# Design review: a minibinder against an actinomycete SCP orthologue protein

The target was a bacterial SCP orthologue domain-containing protein from Actinomycetes.

Target sequence: MPVRLRPADPDDVAEALERLAAGAEERADLRLLVKHFLAVLDQRAPGASVEVRVPPYAAVQVIPGVRHTRGTPPAVVETDGATWIALATGALTWAEAEDAGRVSASGQRADLGPHLPLT

The 83-residue starting binder: MILEIYVGNFFYYIEQKKDGTFFVSVYEGEDEKPVLIFFVQNDDGKYYLFNLFSDDDDDPEVKEFMKTIIRLLREYFGVEVEQ

The site on the target spanned the N-terminal segment (Met1 to Arg6), a nonpolar stretch from Pro55 to Val60 and a loop bearing Arg70, along with charged residues including Lys35, Asp42, Glu51, Arg53 and Glu78. All structures and binding outcomes here were computed, and none was measured. Each step edited the best binder so far, called the reference.

## Step 1: F11T

Binder Phe11 rested against target Arg70. The predicted effect of F11T on binding was favorable, and the edit was carried forward. Thr11 only grazed Arg70, while binder Tyr13 gained packing against it and binder Tyr6 lost its hydrogen bond to it. The smaller side chain may have let the arginine settle differently.

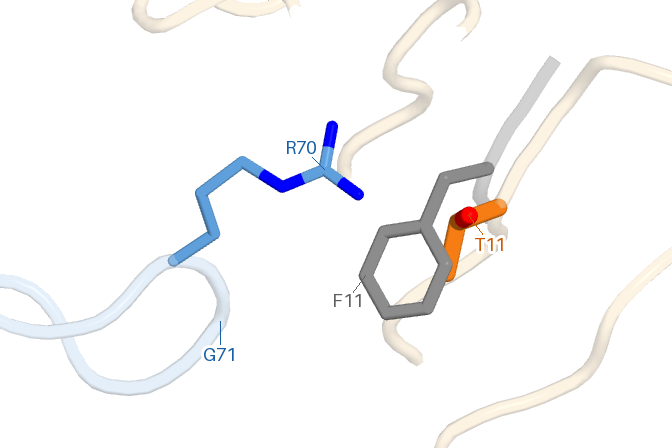
F11T beside target Arg70 and Gly71, with the old side chain gray, the new one orange and target residues blue. Dashes in these pictures mark polar contacts in a single prediction; some don't hold up in repeat predictions, and the text doesn't count them.

## Step 2: V35S and S54F

Binder Val35 lay against target Met1, and Ser54 brushed target Pro2 and Val3. Against the reference, the variant tied on predicted affinity and was set aside. Phe54 reached Pro2 and made a backbone hydrogen bond to target Lys35, perhaps offsetting Ser35's looser hold on Met1.

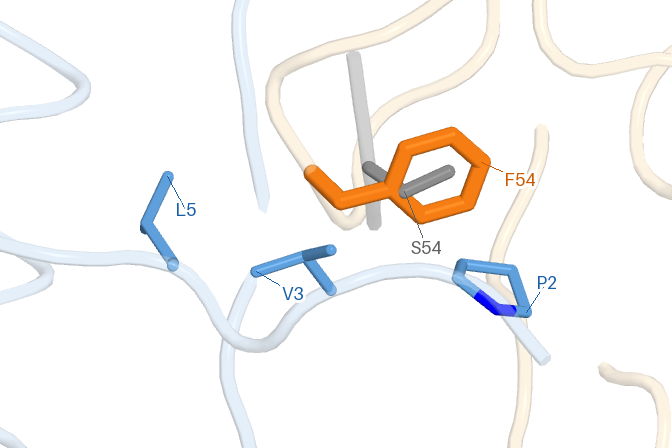
S54F beside target Pro2, Val3 and Leu5.

## Step 3: E30R and D31K

Binder Glu30 skimmed target Arg70, to which Asp31 made a backbone hydrogen bond. In this binder, the two charge reversals left predicted binding about level and were not kept. Both new residues touched Arg70 only lightly, suggesting that charge at these loop positions mattered little.

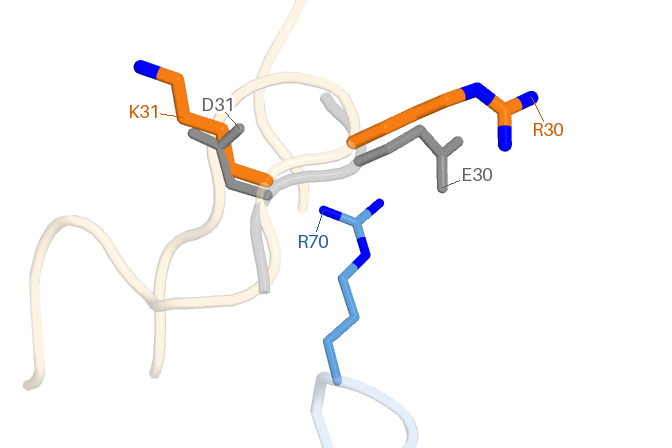
E30R and D31K beside target Arg70.

## Step 4: I2V, E15W and F50L

Binder Ile2 grazed target Gly71 to Pro73, Glu15 formed a salt bridge with target Arg53, and Phe50 covered target Pro56. With the reference as the baseline, these edits lowered predicted affinity. Leu50 still met Pro56 and Val2 gave up only faint contacts, so the salt bridge that Trp15 could not make was the likeliest cost.

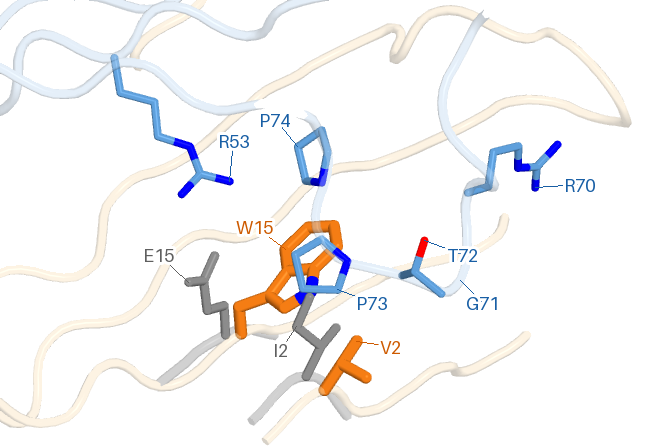
E15W and I2V near target Arg53 and Arg70 to Pro74.

## Step 5: Y27W and D55E

Binder Tyr27 leaned on target Arg70, and Asp55 paired with target Arg31 and Lys35. Were the binder to take on both edits, the expected result would be weaker binding. Trp27 added target His68. Glu55 lost Arg31 but kept the Lys35 salt bridge, touched target Leu5 and bonded backbone to backbone with target Val3. These contacts did not clearly explain the decline.

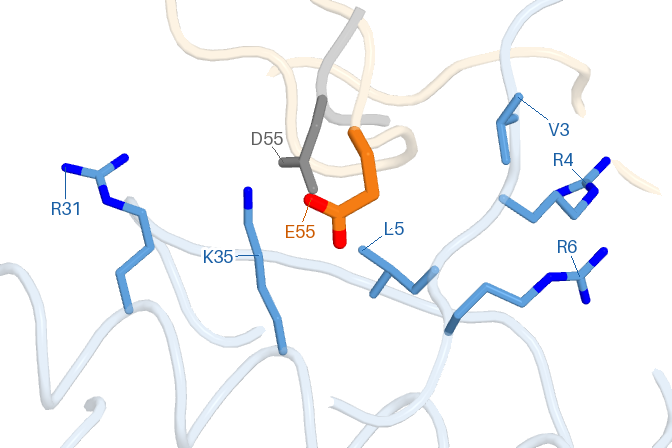
D55E among target Val3 to Arg6, Arg31 and Lys35.

## Step 6: F23Y and I37R

Binder Phe23 sat against target Arg53, Pro55 and Glu78, and Ile37 against target Glu51 and Ala59. This pair registered as a predicted regression from the reference. Tyr23 retained only Arg53. Arg37 paired with Glu51 but brought positive charge near Arg53, and binder Leu52 lost its backbone bond to Ala59. Repulsion and lost packing probably outweighed the new salt bridge.

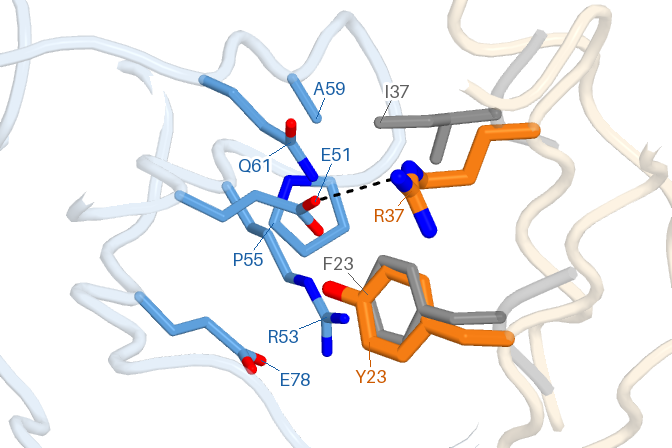
F23Y and I37R among target Glu51, Arg53, Pro55, Ala59 and Glu78.

## Step 7: D19S, V35S and F50H

Binder Asp19 had no lasting target contact, Val35 met target Met1, and Phe50 met target Pro56. The effect on predicted binding was neutral, so the reference stood. Ser19 stayed clear of the target, Ser35 brushed target Pro2, and His50 preserved the Pro56 contact, suggesting that another ring could serve there.

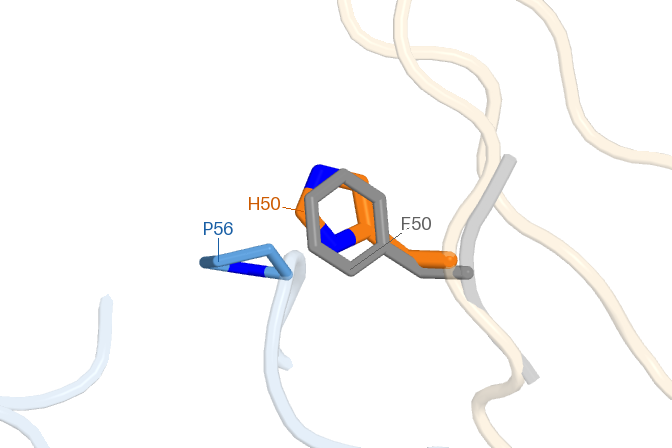
F50H beside target Pro56.

## Step 8: V35M and S54I

Binder Val35 contacted target Met1, while Ser54 skimmed target Pro2 and Val3. The variant drew level with the reference on computed affinity and was not adopted. Both new side chains lay against Pro2, where extra nonpolar bulk apparently added little.

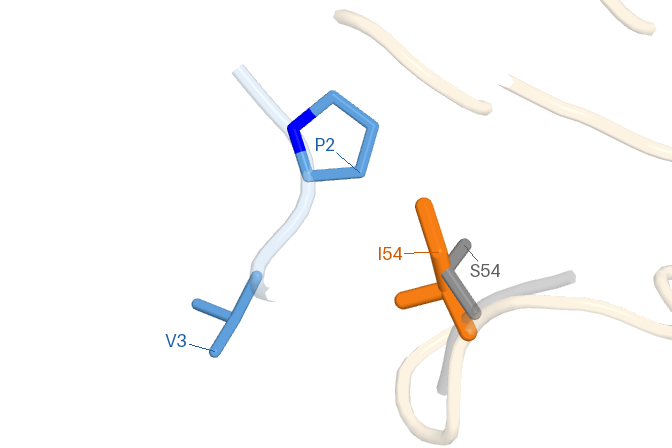
S54I beside target Pro2 and Val3.

## Step 9: F23R and G29I

Binder Phe23 nestled among target Arg53, Pro55 and Glu78, and Gly29 made a backbone hydrogen bond to target Arg70. In this binder, the edits reduced predicted binding. Ile29 kept that bond. Arg23 paired with target Glu51 but sat near Arg53, and the salt bridges from binder Glu15 to Arg53 and binder Lys17 to Glu78 disappeared. The added charge plausibly upset this network.

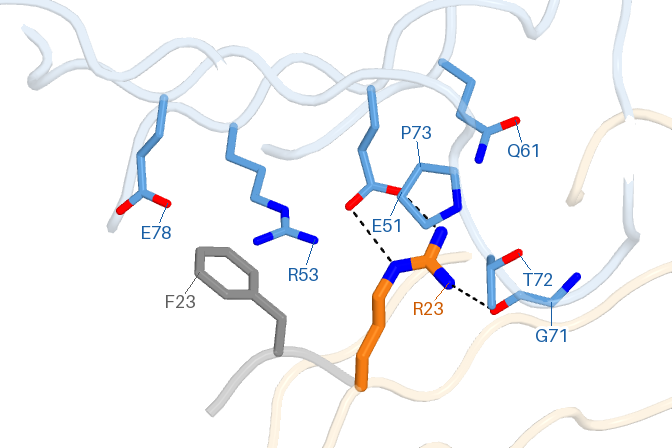
F23R among target Glu51, Arg53, Gly71, Pro73 and Glu78.

## Step 10: F23V

Binder Phe23, spanning target Arg53, Pro55 and Glu78, was edited alone. Relative to the reference, F23V lowered modelled affinity. Val23 reached only Arg53, suggesting that nonpolar character was insufficient without the ring's length and breadth.

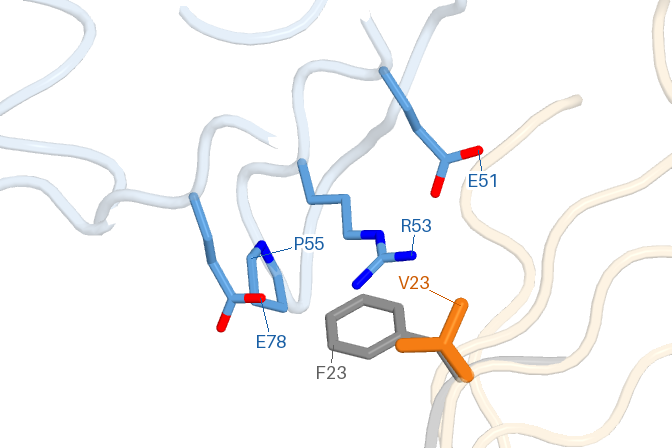
F23V among target Glu51, Arg53, Pro55 and Glu78.

## Step 11: Y27S, D31Q and F50V

Binder Tyr27 and Asp31 engaged target Arg70, and Phe50 covered target Pro56. Taking on these edits was predicted to weaken binding. Ser27 and Gln31 held no lasting contact, Val50 scarcely reached Pro56, and binder Tyr13 lost target Arg70 and Gly71. Shrinking two aromatic residues probably removed too much contact surface, though no edit was isolated.

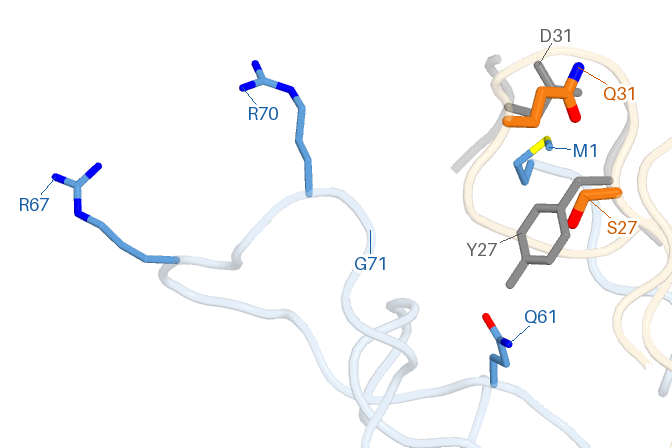
Y27S and D31Q near target Gln61, Arg67, Arg70 and Gly71.

## Step 12: E32W and L52K

Binder Glu32 brushed target Gln61 and Arg67. Leu52 lay along target Pro56 to Ala59, bonding backbone to backbone with Ala59. This pair marked a large predicted regression. The binder could not be placed reliably, leaving its contacts unknown, but putting lysine's charge on a nonpolar surface was a plausible cause.

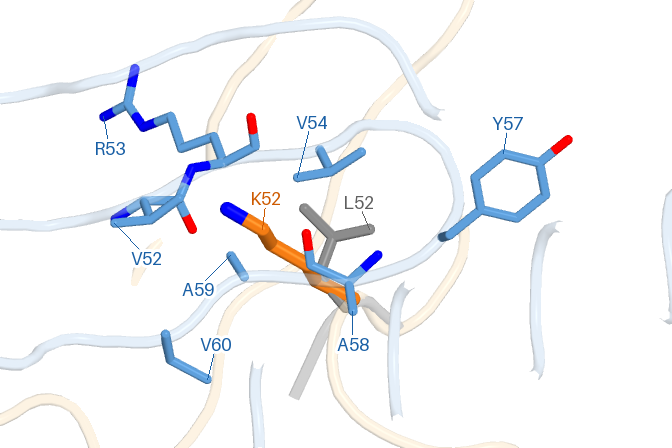
L52K, laid onto the earlier design's pose, near target Tyr57 to Val60.

## Step 13: F53S, S54F and E61I

Binder Phe53 rested on target Ala59, Ser54 grazed target Pro2 and Val3, and Glu61 touched target Met1 and hydrogen-bonded to its backbone. The combined effect on predicted binding was favorable, and the variant became the reference. Ser53 brushed target Lys35, Phe54 settled against target Leu5, Lys35 and Val60, and Ile61 stayed against Met1. Binder Tyr27 gained a hydrogen bond to target Gln61, and binder Lys33 a salt bridge with target Asp42. The benefit may have come from this wider reseating.

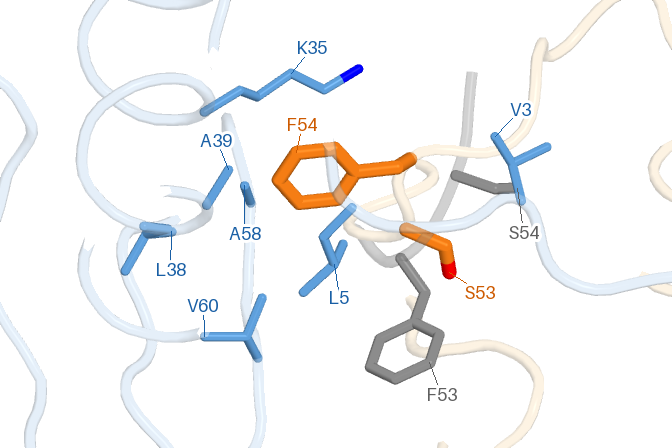
S54F and F53S near target Leu5, Lys35, Ala58 and Val60.

## Step 14: F54S and D55E

Binder Phe54 met target Leu5, Lys35 and Val60, while Asp55 now touched target Pro2 and Val3, hydrogen-bonding to the latter's backbone. Against the reference, the variant won on predicted affinity and replaced it. The restored Ser54 made only light contacts. Glu55 bonded backbone to backbone with Val3, lay against Leu5 and hydrogen-bonded to the backbone of target Arg6, while binder Val35 and Leu36 regained target Met1 and Pro2. A closer fit along the N-terminus probably helped. Since D55E had also been part of step 5's decline, its value may have depended on the accompanying edits.

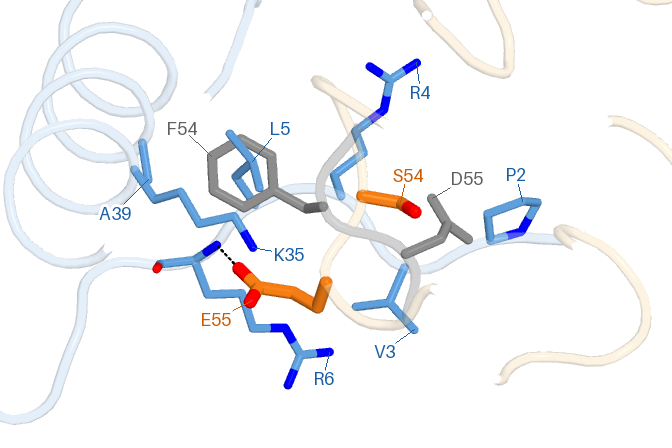
F54S and D55E beside target Pro2 to Arg6 and Lys35.

## Step 15: K33Y, Q41D and S53Y

Binder Lys33, though near target Arg4, paired with target Asp42 and hydrogen-bonded to the backbones of target Gly47 and Gln61. Binder Gln41 had no stable contact, and Ser53 grazed target Val3 to Leu5 and Ala59. In this binder, the edits sharply reduced predicted binding. Tyr33 merely rested on Gly47, Tyr53 met target Val60, and Asp41 stayed clear. Losing lysine's polar contacts was the likeliest explanation.

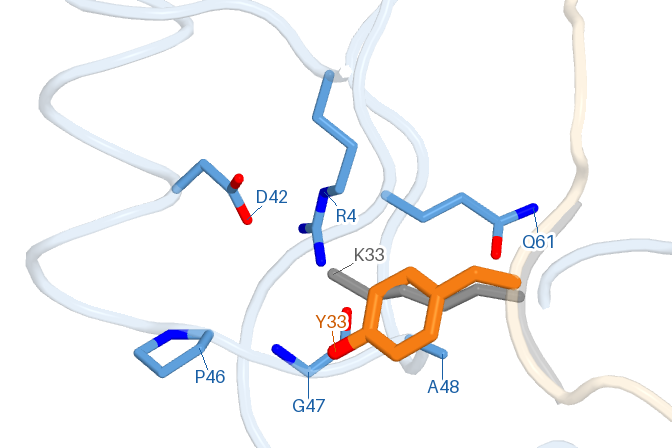
K33Y among target Arg4, Asp42, Gly47 and Gln61.

## Step 16: G29E and S54Y

Binder Gly29 made a backbone hydrogen bond to target Arg70, and Ser54 skimmed target Pro2, Val3, Leu5 and Lys35. With the reference as the baseline, the pair lowered computed affinity. Glu29 kept the bond, and Tyr54 covered target Pro2 to Arg4 while binder Val35 lost Pro2. The contacts offered no clear cause.

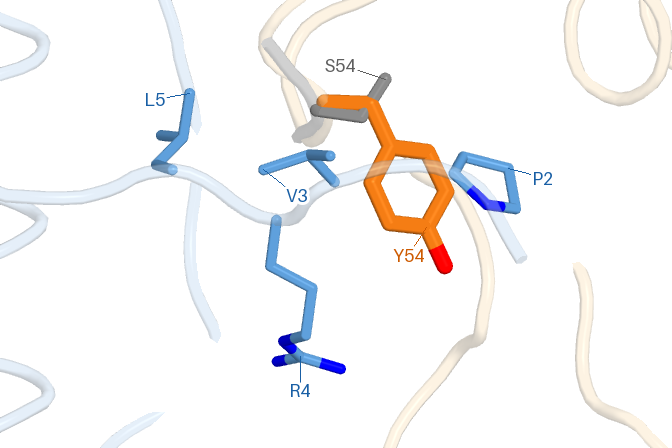
S54Y beside target Pro2 to Leu5.

## Step 17: F23Y and E32D

Binder Phe23 contacted target Arg53, Pro55 and Glu78, and Glu32 lay against target Ala48. Had the binder taken these edits, the expected result would have been weaker binding. Tyr23 hydrogen-bonded to Glu78 but again lost Pro55, perhaps shifting to accommodate its hydroxyl. Asp32 made a backbone hydrogen bond to target His68, and binder Lys33 lost target Asp42, so either edit could have contributed.

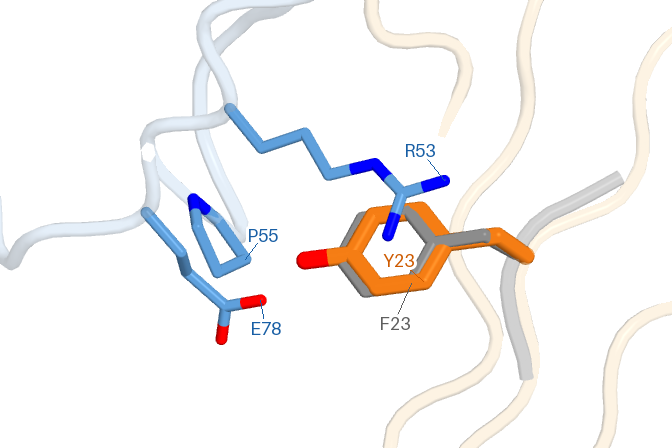
F23Y among target Arg53, Pro55 and Glu78.

## Step 18: N51F, L52Y and E55W

Binder Asn51 brushed target Tyr57, Leu52 lined target Pro56 to Ala59, and Glu55 held target Val3, Leu5 and Arg6. This set registered as a steep predicted regression. No dependable model of the complex emerged, but three bulky rings may have overcrowded a closely fitted region.

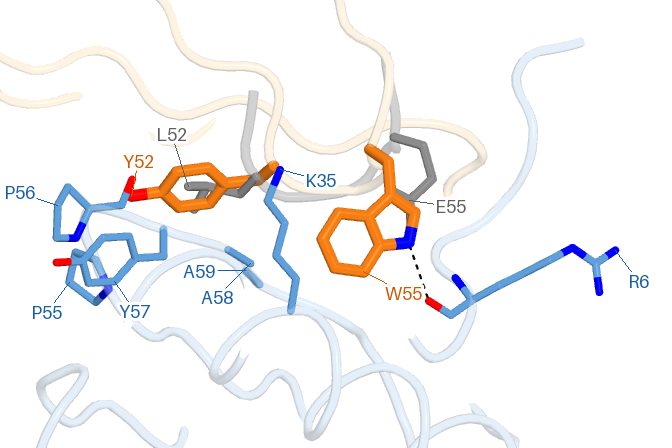
E55W and L52Y near target Arg6, Lys35 and Pro55 to Ala59.

## Step 19: E32S and F39L

Binder Glu32 touched target Ala48, and Phe39 covered target Pro55 and Pro56. The effect on predicted binding was detrimental. Ser32 hydrogen-bonded to target Arg67. Leu39 reached only Pro56, which binder Phe50 and Leu52 both lost, suggesting that the ring had supported the surrounding nonpolar cluster.

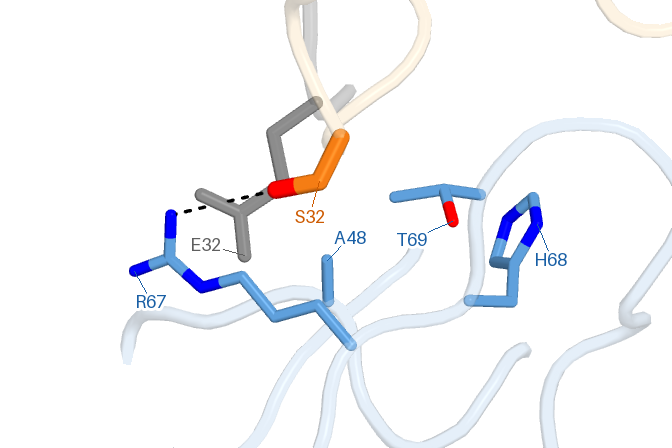
E32S near target Ala48 and Arg67 to Thr69.

## The resulting design

The best design came from step 14. It carried F11T, F53S, D55E and E61I, and was predicted to bind far better than the starting binder.

Final sequence: MILEIYVGNFTYYIEQKKDGTFFVSVYEGEDEKPVLIFFVQNDDGKYYLFNLSSEDDDDPIVKEFMKTIIRLLREYFGVEVEQ

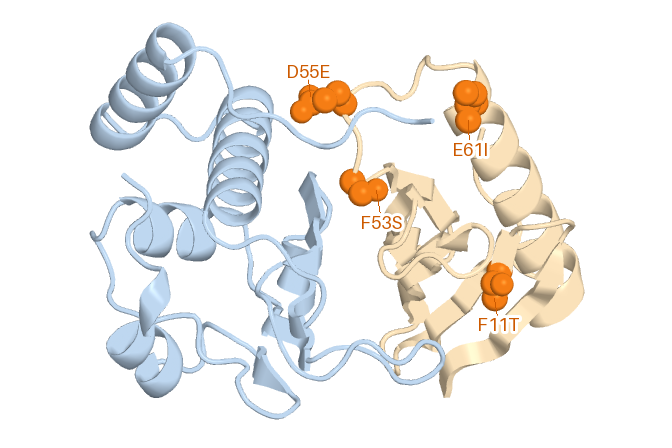
The final complex, with the target pale blue, the binder pale orange and side chains that differ from the start as orange spheres.

## What this target wanted

The predictions favored a nonpolar core of binder Phe23, Ile37, Phe39 and Leu52 over target Pro55 to Ala59. Every variant that replaced one of these fared worse, although only F23V isolated a position. Around that core, they favored complementary charges: binder Glu15 facing target Arg53, and binder Lys33 facing target Asp42 and nearby backbone.

Near target Arg70, the predictions preferred the smaller threonine to phenylalanine at binder position 11, with tyrosine retained at 27. Along the target's N-terminus, they favored binder Ser53, Ser54, Glu55 and Ile61 in combination. Binder positions 19, 30, 31 and 35 appeared tolerant.

The changes to avoid, on these predictions, were added positive charge beside target Arg53, smaller side chains over target Pro55 and Pro56, and charge or bulk at binder position 52. New contacts often failed to compensate for disturbing established ones.